Sequence variants of a minibinder against Pseudomonas L-fucose mutarotase

A loop tryptophan marked the binding site on the target, L-fucose mutarotase from Pseudomonas, where it lay against both a tyrosine and the terminal glutamine of an 81-residue minibinder. All structures and changes in binding described here were computed, not measured.

Target sequence: MTAQRHCLALDLKDDPALIAEYEALHRQIWPQISQHLLDNGVLDMQIWRLGTRLFMVMDTACGFDPEAFARVAASDPHVQAWEALMWRFQQPTPWTARHQKWTPMAQIFSLHAPHTGATGEARAL

Starting binder sequence: GAIKYSDTQIAQMLSQARLLEKEGFDSSLYDEIKKYADEGIPDELFMRFAAAIFKLAKKEAAAAGDGETLEEFRKRRSYAQ

In silico complex, binder last:
């Protein structure tokens, strides 16, 4: 079984000062947040920005359970405070459902896809 | 215990503490964070800072008028970001 890759979108509020603050905060996130990610099955995470659109690539351990991850986050006051701070800067995309923040993106192409009729399952076990 | 944060992290905390003071929340945070920056921020001080950020987020959500509370925002699936 291999690591799972998640690709997600989110927006920033369209205010240059807020965008600059968001980027500054992510140059060195709180150590409790990086430790939380590493302790809970996040193997790597990159966040990219184009204008007001954010793109996250997150690689997780086999068996990563988003609901279990959310429960651990809800019990950690550092994570709660960091996510409350993020509310100042972030906003949902036009396609984000009410229960989502980081919104999963559909993969529309993979170079290593098998022959016609195959789906994205070729990359995951 | 206490944690020594980087200069970049301290600068960001001080910036947020100034905003919190301006908005009427816990006006002593700026000076206390500055006082402990070199020797390490006590966990209690950091948690006071975090609580004030939470209160400001709640105030900003109410002022935005979009109908989403901070509590609703916190329930959105987030990956600690």
């Amino acid at each position: 079984m291999t690591a799972q890759r998640h690709c997600l979108a989110l927006d920033l509020k369209d205010d240059p000062a807020l965008i600059a603050e968001y980027e500054a905060l992510h140059r060195q996130i709180w150590p409790q947040i990086s430790q939380h990610l590493l302790d809970n099955g996040v193997l790597d995470m990159q966040i990219w920005r184009l204008g007001t659109r954010l793109f996250m690539v997150m690689d997780t351990a086999c068996g990563f359970d988003p609901e279990a991850f959310a429960r651990v986050a809800a019990s950690d006051p550092h994570v709660q405070a960091w996510e409350a701070l993020m509310w100042r800067f972030q906003q949902p995309t036009p396609w984000t459902a009410r229960h989502q923040k980081w919104t999963p993106m559909a993969q529309i192409f993979s170079l290593h896809a098998p022959h016609t009729g195959a789906t994205g399952e070729a990359r995951a076990l | 215990g206490a944690i020594k944060y980087s200069d970049t992290q301290i600068a960001q905390m001080l910036s947020q503490a100034r905003l919190l003071e301006k908005e009427g929340f816990d006006s002593s945070l700026y000076d206390e964070i500055k006082k402990y920056a070199d020797e390490g921020i006590p966990d209690e001080l950091f948690m006071r800072f975090a609580a004030a950020i939470f209160k400001l987020a709640k105030k900003e959500a109410a002022a935005a008028g979009d109908g989403e509370t901070l509590e609703e925002f916190r329930k959105r699936r987030s990956y600690a970001q």

In the starting model, the binder's C-terminal tail reached this tryptophan, W102, and the nonpolar strand residues near it. Binder helices 3 and 4 covered the target helix running from P77 to R88, with helix 3 also resting on target W30. The binder's N-terminal loop and helix 1 made hydrogen bonds along the target segment from E21 to Q32. Each step applied an edit to the best design so far, called the parent, and was compared with it.

1. Swapped into the parent, Q81D impaired predicted binding. Binder Q81, the last residue of the tail, had hydrogen-bonded to target H26 and W82, rested against M45, I47, M56 and W102, and bonded through its backbone to Q90. The variant could not be placed reliably, so its contacts were unknown. Aspartate is shorter than glutamine, and its charge was probably unwelcome in these largely nonpolar surroundings. The edit was dropped.

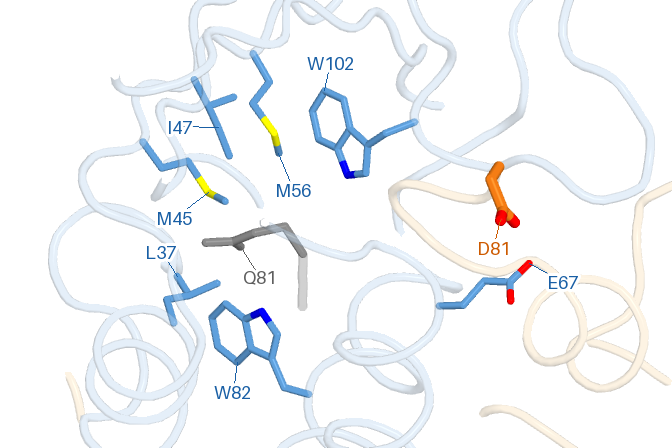
Q81D laid onto the parent's pose, with the old side chain in gray, the new one in orange, and target residues including M45, I47, W82 and W102 in blue. These views use one predicted model apiece and draw its polar contacts as dashes; the description keeps to bonds found in a majority of the models.

2. The effect of Q16L on modelled binding was neutral. In binder helix 1, Q16 had hydrogen-bonded to target E21 and R88, whereas leucine leaned on target L85. Elsewhere, binder F54 gained contact with target Q80 and A81, binder R74 bonded to target Q80, and binder Q81 lost its bond to target W82. The new contacts seemed roughly to offset those lost, and the parent was retained.

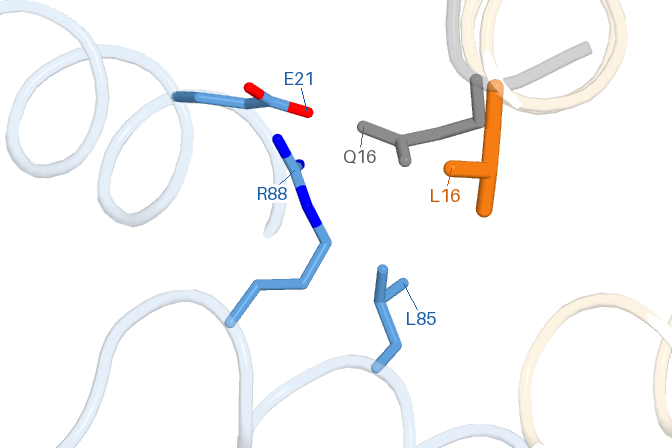
Q16L with target E21, L85 and R88.

3. For Q81L, the predicted outcome was a loss of target engagement. Leucine is uncharged, but it lacks the amide with which binder Q81 had bonded to target H26 and W82. No dependable pose emerged. Nonpolar character alone was apparently insufficient near target M45, I47 and M56, perhaps because leucine's branched shape fitted poorly. Glutamine stayed.

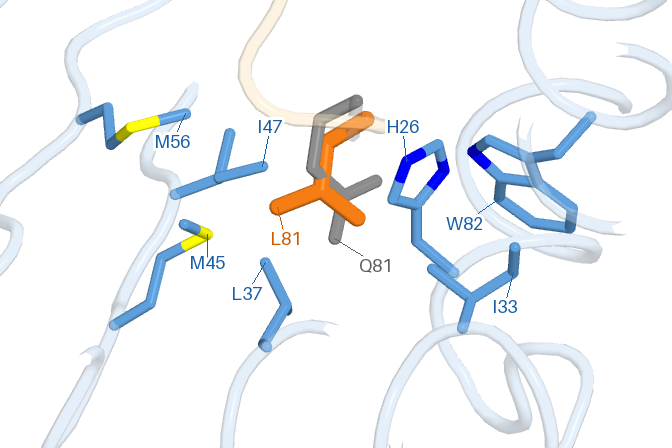
Q81L among target residues including H26, M45, I47, M56 and W82.

4. Introduced into the parent, Y79T weakened computed binding. In the binder's tail, Y79 had nestled among target L8, M58, F64, F69 and W102, a hydrophobic cluster rich in aromatic rings. The variant's placement was uncertain, but a small, β-branched threonine was unlikely to fill the space occupied by the tyrosine ring. The edit was not kept.

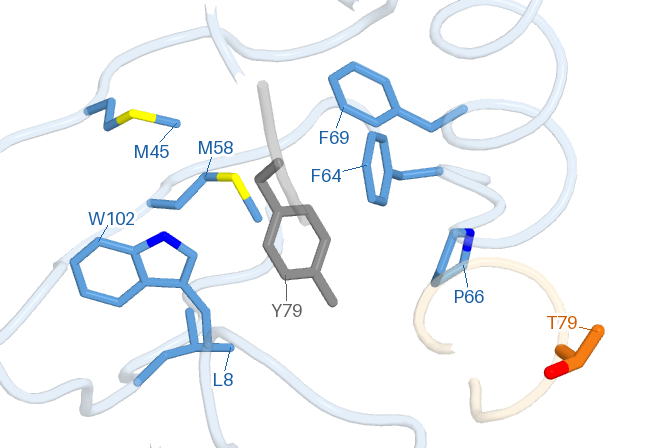
Y79T laid onto the parent's pose, with target residues including L8, M58, F64, F69 and W102.

5. E60P had a negative effect on predicted binding. Binder E60, in helix 3, had lain against target W87 and formed a salt bridge with R88. Proline removes the charge and lacks the backbone NH that a helix uses for hydrogen bonding. Either change could have mattered, and the variant gave no reliable pose to help distinguish them. The parent stood.

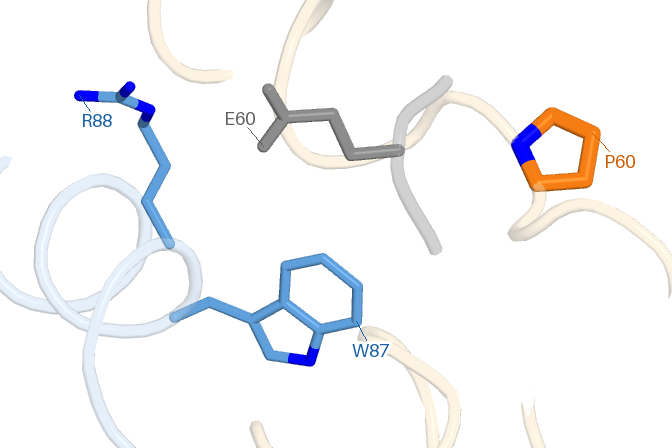
E60P laid onto the parent's pose beside target W87 and R88.

6. The outcome of A50M was a large loss in modelled engagement. Binder A50, in helix 3, had only grazed target A81, so there was little contact to lose. The variant could not be positioned with confidence. One possibility was that the long methionine side chain fitted badly between the facing helices and disturbed the surrounding packing. Alanine was retained.

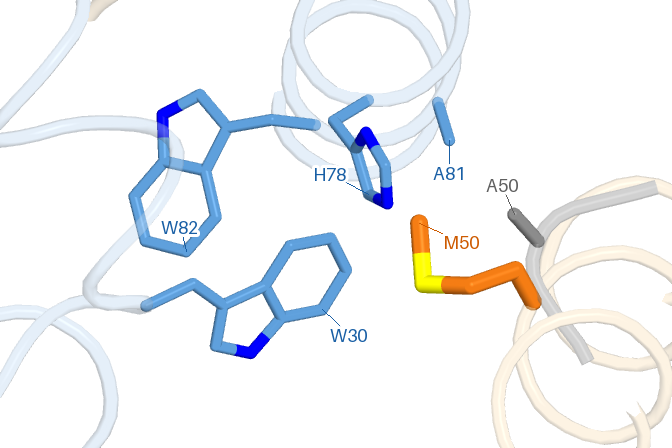
A50M with target W30, H78, A81 and W82.

7. Placed in the parent, Q81H reduced predicted binding. Histidine can donate and accept hydrogen bonds, but no trustworthy pose showed whether it kept those of binder Q81 with target H26 and W82. Taken with the aspartate and leucine variants, the result suggested that reach and flexibility mattered here, and that a rigid ring was a poor substitute. The edit was discarded.

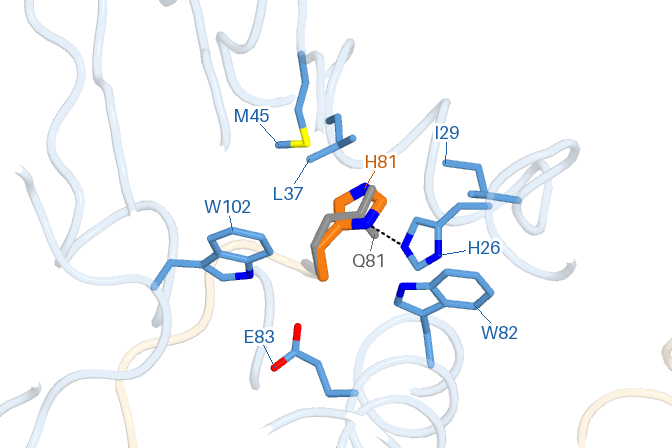
Q81H among target residues including H26, M45, W82 and W102.

8. The effect of F46E on computed binding was strongly negative. Binder F46, in helix 3, had rested against the rings of target W30 and H78. The variant's binding mode was unresolved. Glutamate presumably gave up the aromatic packing and brought a carboxylate, which is costly to strip of water, to a surface better suited to a nonpolar partner. Phenylalanine stayed.

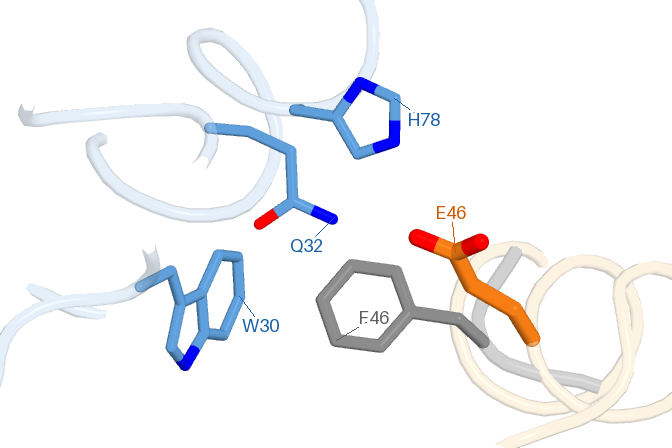
F46E laid onto the parent's pose, with target W30, Q32 and H78.

9. For R74L, the outcome was a large improvement in predicted engagement. In binder helix 4, R74 had only brushed target Q80, whereas leucine settled against target E83. Binder F54 also gained contact with target Q80, binder A64 met target W87, and the backbone of binder Q81 bonded to target E83. Even a charged residue such as glutamate offers carbon atoms for packing, and a compact nonpolar neighbour may have let the helices seat more closely. This variant became the parent.

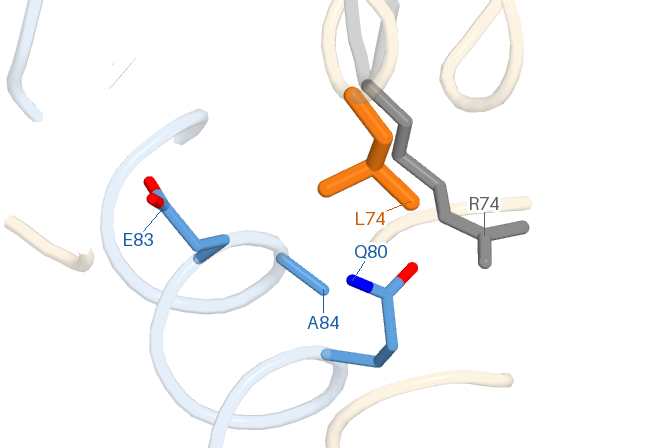
R74L with target Q80, E83 and A84.

10. Swapped into the new parent, S6H left modelled binding essentially unchanged. In the binder's N-terminal loop, histidine kept the hydrogen bond that serine had made to target Q28 and added packing against it. Nearby contacts shifted in both directions: binder I3 reached target P31, for example, while binder Q12 lost its packing with target A24 and binder Q16 its bond to target E21. These exchanges appeared to cancel, and serine was retained.

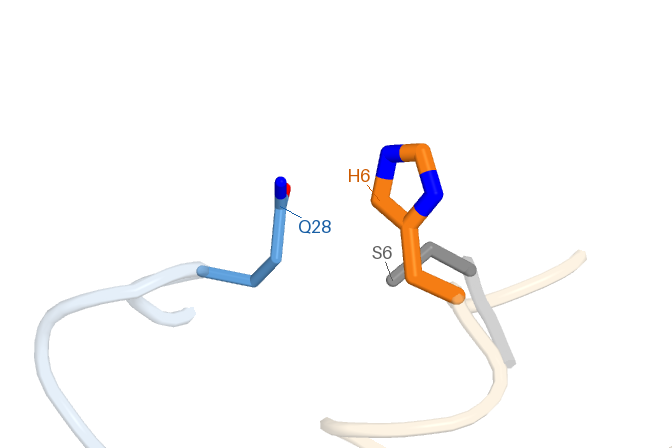
S6H beside target Q28.

11. F73R had a positive effect on predicted binding. Binder F73, in helix 4, had contacted target W87 and K101, and arginine kept only the contact with W87. Binder Q16 gained a hydrogen bond to target R88, and binder I53 and F54 met target A84 and A81, respectively. Packing was lost between binder F46 and target Q32, binder M47 and target H78, and binder E60 and target W87. Arginine can pair favorably with a tryptophan ring, but this mixed set of changes did not clearly explain the gain. The edit was carried forward with R74L.

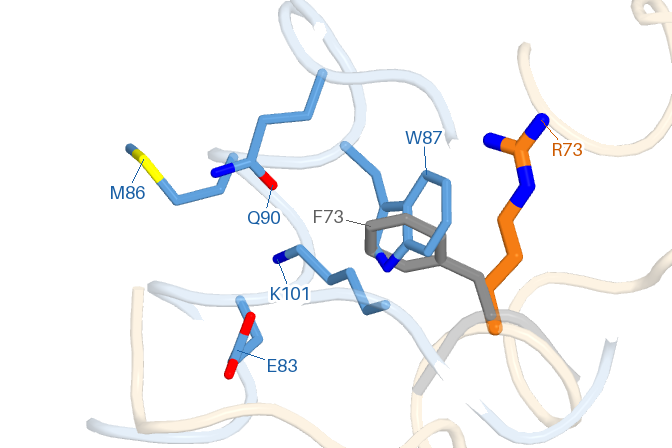
F73R with target E83, M86, W87, Q90 and K101.

12. The outcome of R76I for computed engagement was a loss. Binder R76, at the base of the tail, had lain along target W87 and R98 to K101, hydrogen-bonding to the backbone of A97, R98 and Q100. Isoleucine kept much of the packing but none of these bonds. Binder E68 also lost its salt bridge with target R98, and binder R77 its backbone pairing with target H99. The arginine's hold on this loop apparently outweighed any repulsion from target R98. The parent stood.

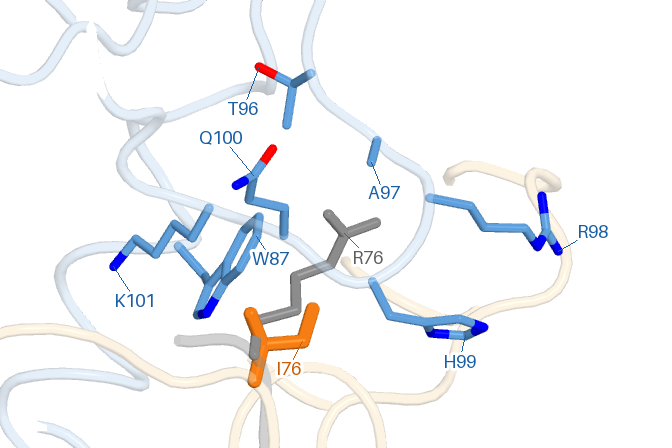
R76I with target W87 and the loop from T96 to K101.

13. Introduced into the parent, R76V greatly impaired predicted binding. Valine still touched target H99, Q100 and K101, but it forfeited the same hydrogen bonds and neighbouring salt bridge as isoleucine. It also fell short of target W87, which may explain the larger penalty. New backbone bonds from binder R73 to target W87 and from binder Q81 to target K101 did not compensate. Arginine stayed.

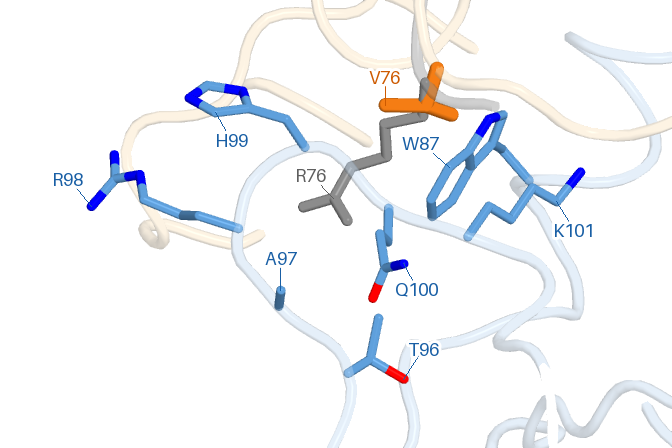
R76V beside target W87 and residues T96 to K101.

14. The effect of A50L on modelled binding was neutral. Where the binder's alanine had scarcely reached target A81, leucine contacted W30, H78 and A81, although binder I53 lost its contact with target A84. Added packing at one point may have loosened it a helical turn away. Size alone therefore seemed not to explain the methionine result, and either side-chain shape or the different parent could have contributed. The edit was not adopted.

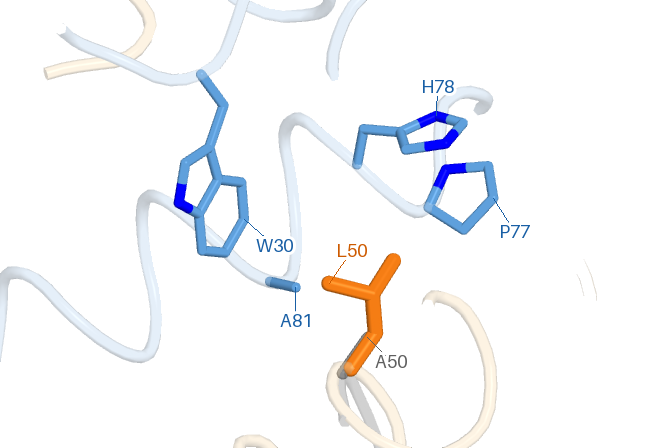
A50L with target W30, P77, H78 and A81.

15. For Q81M, the predicted outcome was no appreciable change in engagement. Methionine kept the glutamine's contacts with target M45 and I47, added I29 and L37, and gave up those with M56, W82, E83 and W102. Its backbone bonded to target Y22, H26 and Q90. Elsewhere, binder L19 met target R88, while binder E60 lost its salt bridge to that residue. A long, flexible, uncharged side chain thus seemed acceptable without an amide, although the earlier substitutions here had been made in a different parent. Glutamine was retained.

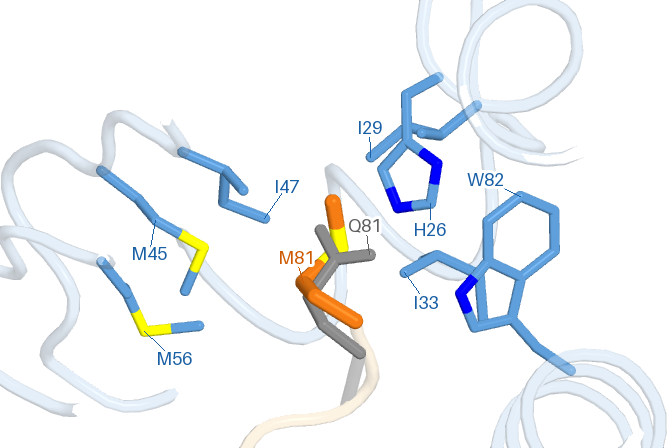
Q81M among target residues including H26, I29, M45, I47 and W82.

16. Placed in the parent, E68R sharply weakened computed binding. Binder E68, in the loop before helix 4, had lain against target R98 and formed a salt bridge with it. Arginine maintained the contact but set one positive charge beside another. Binder R76 no longer had its own charge near target R98, yet any relief was insufficient. Turning attraction into repulsion was the likely cause, and the edit was dropped.

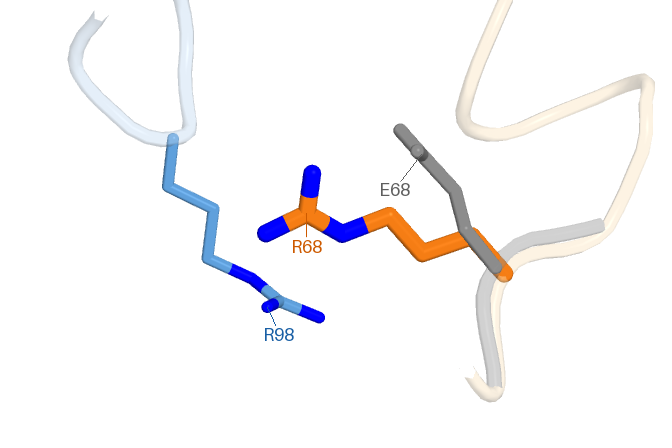
E68R beside target R98.

The best design overall carried R74L and F73R. Its predicted binding was far better than that of the starting design, and its interface was modelled with confidence.

Final binder sequence: GAIKYSDTQIAQMLSQARLLEKEGFDSSLYDEIKKYADEGIPDELFMRFAAAIFKLAKKEAAAAGDGETLEERLKRRSYAQ

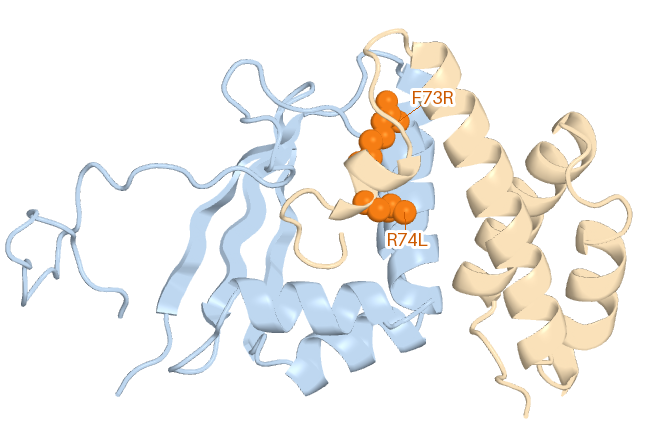
The final complex, with the target in pale blue, the binder in pale orange, and the side chains introduced by F73R and R74L as orange spheres.

Taken together, the predictions favored a binder whose tail matched the target in shape as well as chemistry. Binder position 79 did better with an aromatic ring among target F64, F69 and W102 than with a small threonine. Position 81 suited a long, flexible, neutral side chain, glutamine or methionine, whereas aspartate, leucine and histidine were disfavored. At position 76, an arginine bonding to the backbone of the target loop was preferred to β-branched hydrophobic residues, and an acidic residue at binder position 68 complemented target R98 in the same loop.

Along the binder's helices, the predictions favored an aromatic residue at position 46 against target W30 and H78, leucine at 74 against target E83 and A84, and arginine at 73 beside target W87. They disfavored glutamate at binder position 46, methionine at 50 and proline in place of the helical E60. Extra packing from histidine at position 6 or leucine at 16 or 50 brought no predicted benefit, and in each case came with the loss of other contacts.